Side-chain substitutions in a minibinder against an Agromyces oxidoreductase

The target is a PPOX class F420-dependent oxidoreductase from Agromyces.

Target sequence: MADELSRIGAETYMLLTTFRKDGTPVSTPVWVADADGELLVWTERKTGKVKRIRRDGRVTIAPCSFRGKPRGAPVDAHARLLTDEGIGRTQAAIERKYGWLGRVLTRGAARLNGPESVIGIAITR

Starting binder: SLDAIMAAFAEMMQEARAQGVDFDEMADAAFDDDDDDEELRRRFRRLVRAMANGDTEELRRLRRFFLQIFRRFFPDFDLEALARRLAQ

Backbone model:
Amino acid sequence: MADELSRIGAETYMLLTTFRKDGTPVSTPVWVADADGELLVWTERKTGKVKRIRRDGRVTIAPCSFRGKPRGAPVDAHARLLTDEGIGRTQAAIERKYGWLGRVLTRGAARLNGPESVIGIAITR
Amino acid sequence: SLDAIMAAFAEMMQEARAQGVDFDEMADAAFDDDDDDEELRRRFRRLVRAMANGDTEELRRLRRFFLQIFRRFFPDFDLEALARRLAQ
Repeated sequence: MADELSRIGAETYMLLTTFRKDGTPVSTPVWVADADGELLVWTERKTGKVKRIRRDGRVTIAPCSFRGKPRGAPVDAHARLLTDEGIGRTQAAIERKYGWLGRVLTRGAARLNGPESVIGIAITR
Repeated sequence: SLDAIMAAFAEMMQEARAQGVDFDEMADAAFDDDDDDEELRRRFRRLVRAMANGDTEELRRLRRFFLQIFRRFFPDFDLEALARRLAQ
């Protein structure tokens, strides 16, 4: 149970499923990192997944391939949007796990859309 | 444009080369060990090396693959708005 978060956090990609108002699932493969017993997702602030989580933090997660093919059963979880301080923690976790590739992602986003364009998501059970 | 986005990422890869980054290790970090698609690993390795070396011909050949990778990290990204920012 707690090990399921740890197992998924060890993967590179996680299939994050959020829900529209009418309950329709929307699944997006995302990079995942873990820190302090949570899974952290770094993503663009102006995305559908962020809007959906702001309304309803219920999500499911599963390990997946780069193309988004699930490699295990979905796990029910709760997602919350992080404050500005949490964005830094999320970026640090990505950089720790992925090294220079993580830096390319975080610096690329700031260069492409400005530093305010991103947000961190924390996922717990 | 896509070329401007690729040039921005190539610049960052050239910085990584100057810092002594092992691009084979970098490419391996992008995929799990049990990923079934060796083709993705090989193509990603080619892409990061082409970026680091400024190999314009190889980057041209890898444009579709770059877009595939880019959209996994920026799935809702407005490519036209991005191209305008990078042209500055």

All structures here, and all verdicts on whether binding rises, falls or holds, are computed rather than measured.

1. Following F9D, the target is predicted to be bound far worse than by the starting design, our initial template. Phe9, in binder helix 1, rests against the target's Val104 and Leu112, whereas the Asp variant cannot be placed reliably. Burying a carboxylate against aliphatic side chains is costly, which probably explains the drop.

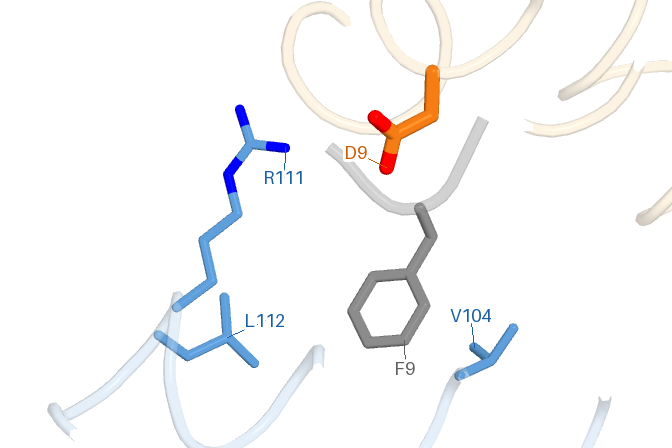
F9D overlaid on the earlier pose near target Val104, Arg111 and Leu112, with the old side chain gray, the new one orange and target residues blue. Only one of the repeated predictions is pictured each time, with dashes for its possible hydrogen bonds; the text counts only contacts that most of the models share.

2. The D37L variant is predicted to bind the target far worse. The binder's Asp37 is a loop residue with no consistent target contact, and Leu leaves the pose uncertain. The contacts don't explain this, though Asp may help shape the acidic loop leading into helix 3.

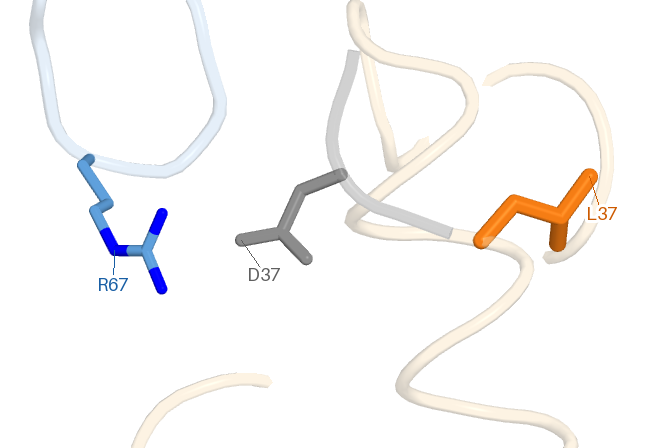
D37L overlaid on the earlier pose, with target Arg67.

3. For the binder carrying E15W+D37Y, predicted association is strongly disfavored relative to the template. Binder Glu15 lies against the target's Trp100 and forms a salt bridge with Arg107, which Trp cannot do. No dependable pose emerges. Since replacing the binder's Asp37 was already costly alone, the loss can't be pinned on position 15.

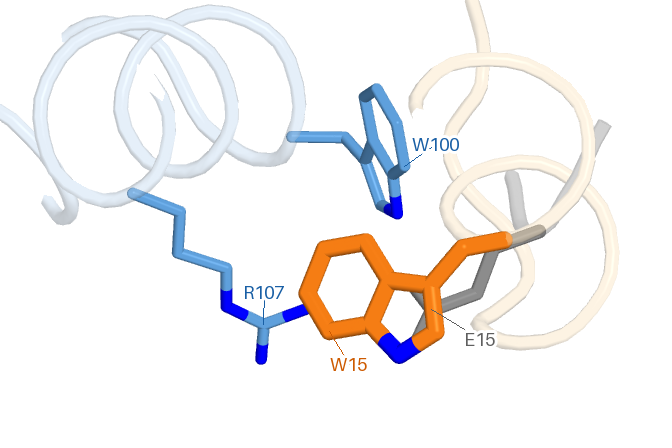
E15W overlaid on the earlier pose, with target Trp100 and Arg107.

4. Following D76M, the target is expected to be bound worse than by the template. Asp76, in the binder loop after helix 4, touches the target's Thr47, and with Met the placement becomes unclear. A short polar side chain may suit this spot better than a long, greasy one.

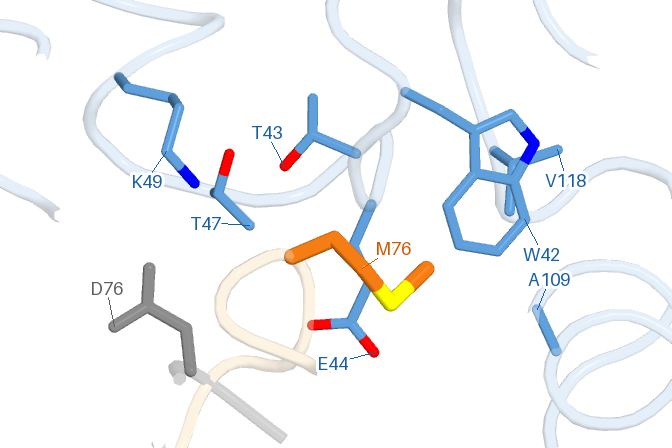
D76M overlaid on the earlier pose, with target Trp42, Thr43, Glu44, Thr47 and Lys49.

5. The V21M+Q68K variant binds far worse in the prediction. The binder's loop residue Val21 sits against target Trp100, while Gln68 in helix 4 only grazes target Phe66 and Arg67. The variant has no trustworthy pose. Met could crowd the tryptophan, or Lys could be repelled by the arginine, but the two effects aren't separated.

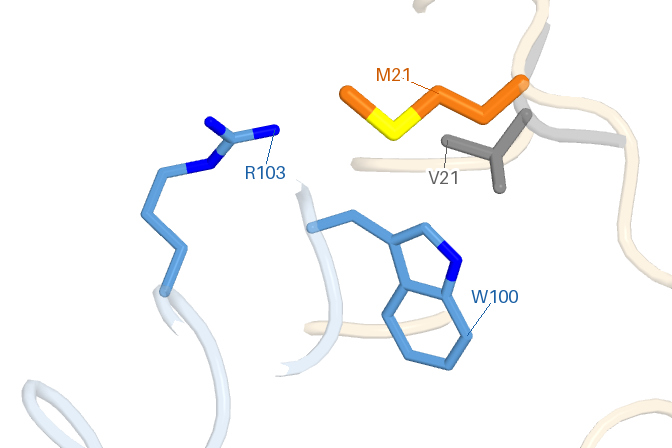
V21M, with target Trp100 and Arg103.

6. For the binder carrying M12E, predicted association is favored over the template. Met12 in binder helix 1 contacts the target's Val104, Arg107 and Gly108. Glu keeps Val104 and Arg107 and adds a salt bridge to Arg111, a sensible match for this arginine-rich helix.

The binder's other contacts shift too: Phe9 moves from target Val104 to Leu105, Ala8 reaches Leu112, Ala29 reaches Leu101, and Glu15 loses its bridge to Arg107. This variant becomes the template.

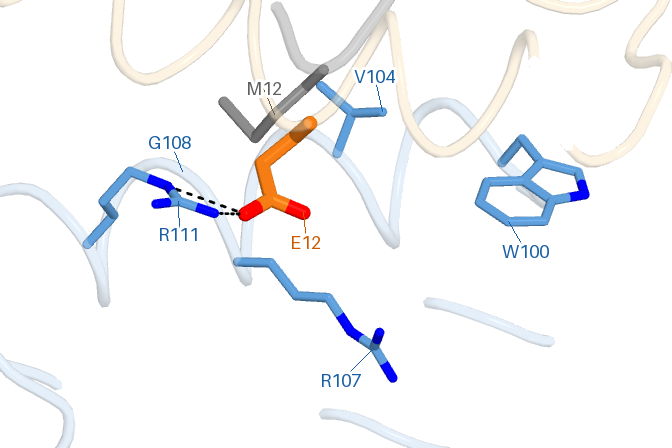
M12E, with target Trp100, Val104, Arg107, Gly108 and Arg111.

7. Following E12Q, the target is predicted to be bound worse than by the template. Gln still lies against the target's Val104 and Arg107, but the Arg111 salt bridge disappears, as does a hydrogen bond from binder Arg85 to target Asn113. Gln is nearly the same shape as Glu, so the comparison suggests that the charge matters.

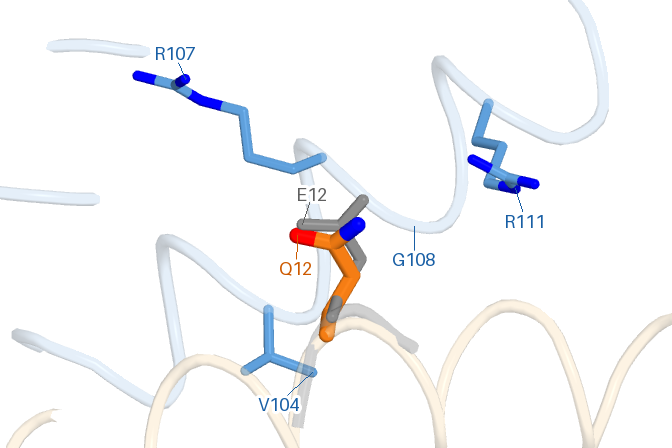
E12Q, with target Val104, Arg107, Gly108 and Arg111.

8. The F77N variant is modelled as binding about as well. The binder's loop residue Phe77 leans on the target's Glu44 and Asn113, while Asn only brushes Glu44. Binder Leu82 also loses touch with target Leu112. The ring apparently contributes little, but with no gain the template keeps it.

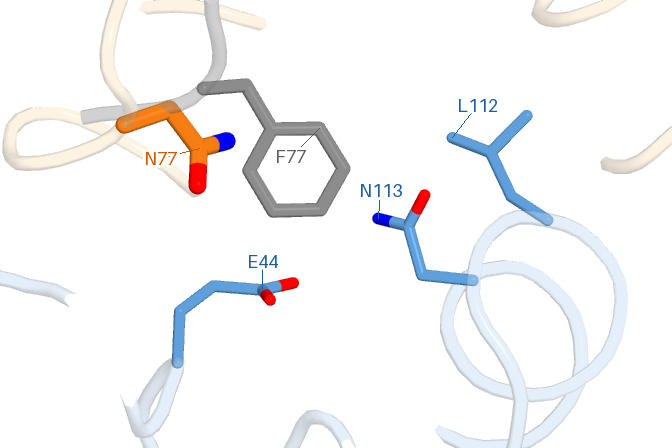
F77N, with target Glu44, Leu112 and Asn113.

9. For the binder carrying E12M+Q68R, computed association is disfavored relative to the template. Restoring Met12 regains target Gly108 but gives up the Arg111 salt bridge, and the binder's Ala8, Phe9 and Ala29 revert to their starting contacts. Binder Arg68 also puts a positive charge near target Arg67, which Gln scarcely touched. Trial 6 suggests that the reversion could suffice to explain the result, though repulsion may add to it.

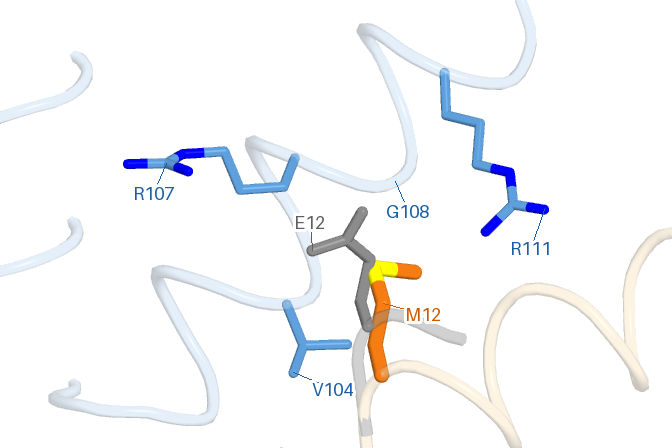
E12M, with target Val104, Arg107, Gly108 and Arg111.

10. Following E11G+F44W, the target is expected to be bound far worse than by the template. Binder Glu11 pairs with the target's Arg111, and Phe44 in helix 3 meets the target's Leu101. The variant doesn't settle into a credible pose. Gly removes a salt bridge and tends to destabilize helices, while Trp may be too bulky, so either could be responsible.

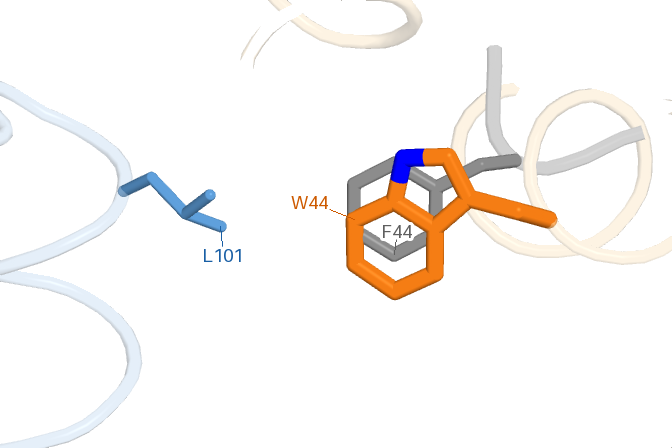
F44W, with target Leu101.

11. The I69V variant is predicted to bind about as well. Ile69 in binder helix 4 touches the target's Phe66, and the shorter Val makes no lasting contact. Meanwhile binder Leu40 picks up target Arg67. The lost contact seems either minor or compensated, and the template is unchanged.

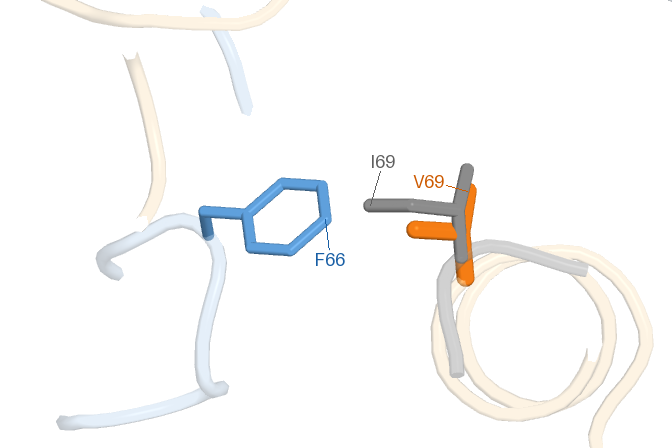
I69V, with target Phe66.

12. For the binder carrying A8G+E12S, predicted association is strongly disfavored relative to the template. Binder Ala8 sits against the target's Arg111 and Leu112, and Glu12 bridges to Arg111. With both trimmed, the pose is unresolved. The pair removes nonpolar surface and a charge while introducing poorer helix formers, so helix 1 may lose both grip and stability.

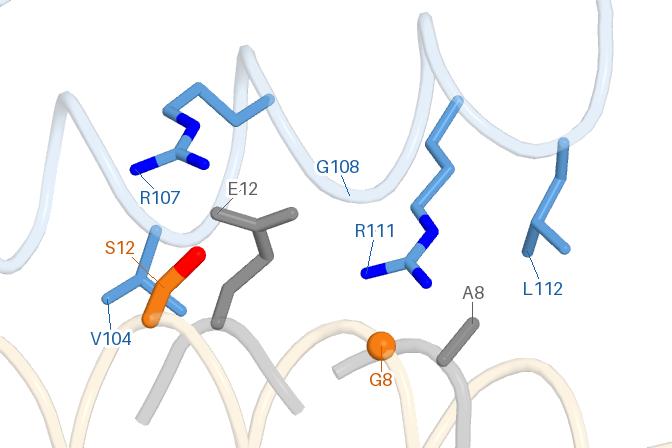
A8G+E12S, with target Val104, Arg107, Gly108, Arg111 and Leu112.

13. Following F77V, the target is predicted to be bound as well as by the template. Val makes only glancing contact with the target's Glu44 and no longer reaches Asn113. With both a polar and a nonpolar replacement tolerated, binder position 77 doesn't appear to need an aromatic ring. Neither is carried forward.

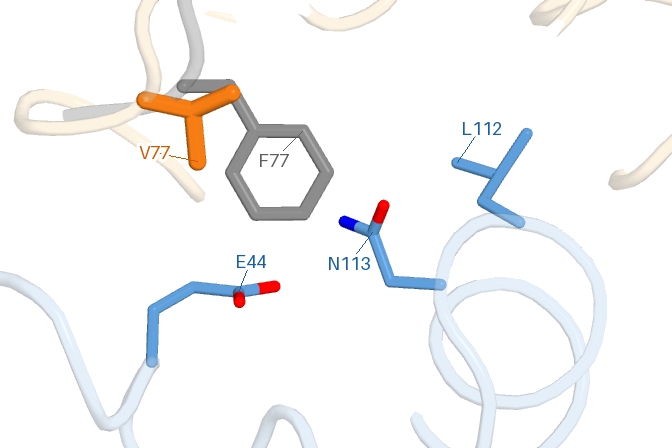
F77V, with target Glu44, Leu112 and Asn113.

14. The A8V+F77M variant is predicted to bind the target better. Binder Val8 keeps Ala's contacts with target Arg111 and Leu112 and extends to Gly108, where the missing side chain plausibly leaves room. Met77 preserves Phe's contacts with target Glu44 and Asn113, and its backbone now hydrogen-bonds to Glu44. Binder Arg85 also bonds to the backbone of target Leu112.

Neither substitution is tested alone, so the credit belongs to the pair. Both enter the template.

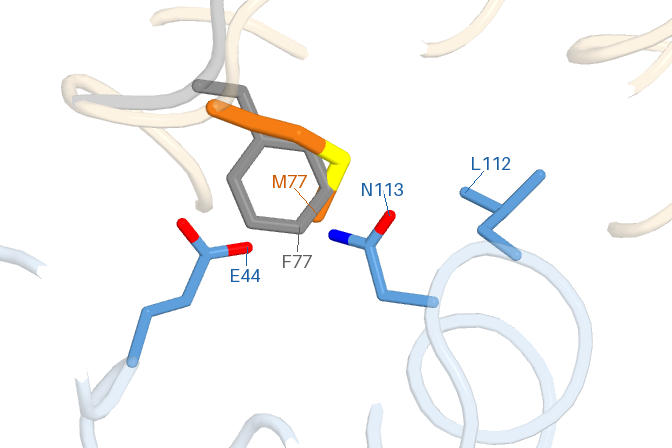
F77M, with target Glu44, Leu112 and Asn113.

15. For the binder carrying A16I+P75S, computed association is strongly disfavored relative to the template. Ile16 touches the target's Trp100 as Ala did, and Ser75 skims target Lys49 where Pro had no stable contact. However, binder Glu12, Gln19 and Ala29 lose their packing against target Arg107, Trp100 and Leu101, respectively. Ile may wedge the helices apart, or losing Pro may loosen the binder's loop.

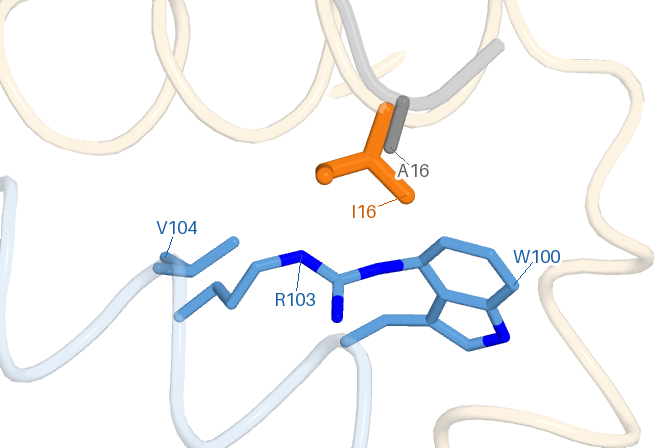
A16I, with target Trp100, Arg103 and Val104.

16. Following M13F+D32E, the target is expected to be bound worse than by the template. Binder Phe13 retains Met's contact with target Val104 and adds Leu101, though binder Ala29 loses that same leucine. In the binder's loop, Asp32 hydrogen-bonds to the side chain and backbone of target Thr12 and pairs with Arg71, despite sitting near the target's Glu11. Glu32 holds none of these contacts. Its extra methylene may spoil the geometry, but Phe13 could share the blame.

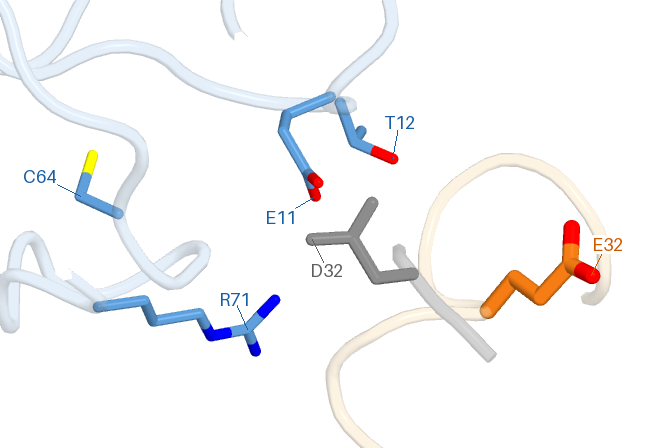
D32E, with target Glu11, Thr12, Cys64 and Arg71.

17. The F73I variant is modelled as binding the target better. Phe73, at the end of binder helix 4, nestles against the target's Trp31, Phe66 and Leu105. Ile gives up that packing, and its backbone instead hydrogen-bonds to target Tyr13 and Trp31. Binder Phe70 moves from target Leu112 to Leu105, and Asp37 reaches Phe66.

There are apparent costs: the binder's Arg72 approaches target Arg67, Glu12 loses Arg107, and Asp32 loses its bond to the Thr12 backbone. The smaller side chain probably lets this region reseat more favorably overall, and it is kept.

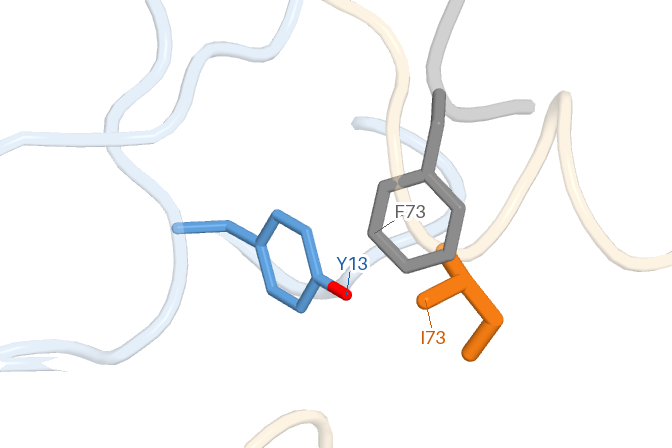
F73I with target Tyr13, the old binder overlaid on the new pose.

The best design carries A8V+M12E+F73I+F77M. It is predicted to bind far better than the starting design, and its interface is modelled with confidence.

Final binder: SLDAIMAVFAEEMQEARAQGVDFDEMADAAFDDDDDDEELRRRFRRLVRAMANGDTEELRRLRRFFLQIFRRIFPDMDLEALARRLAQ

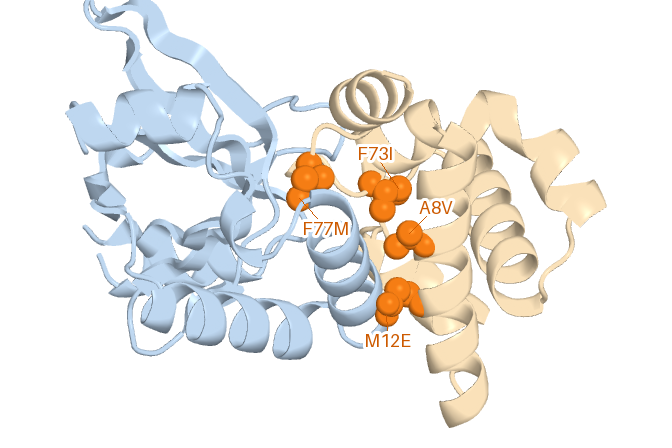
The final complex, with the target pale blue, the binder pale orange and side chains that differ from the start as orange spheres.

Along the target helix running from Trp100 to Asn113, the predictions favor a nonpolar face edged with acids. The binder's Val8 and Phe9 cover target Gly108 and Leu112, while Met13, Ala16, Val21, Met26 and Phe44 cover Trp100, Leu101 and Val104. Binder Glu11 and Glu12 pair with target Arg111, and Glu is preferred over both Met and Gln at position 12.

In the binder's acidic loop, the predictions favor keeping Asp32, which engages target Thr12 and Arg71, and Asp37, which ends up paired with target Arg67. Near the target's strands, they favor Ile over Phe at binder position 73. They also favor keeping Asp76, which in the final model hydrogen-bonds with target Trp31, Thr43 and Glu44. Binder position 69 tolerates Val, and position 77 accepts several side chains.

The clearest things to avoid, going by the predictions, are a carboxylate at binder position 9, losing the charge at 12, and hydrophobic replacements for Asp37 or Asp76. Glycine in helix 1, extra bulk facing target Trp100 or Leu101, and positive charge near target Arg67 also look risky, although those substitutions are tested only in pairs.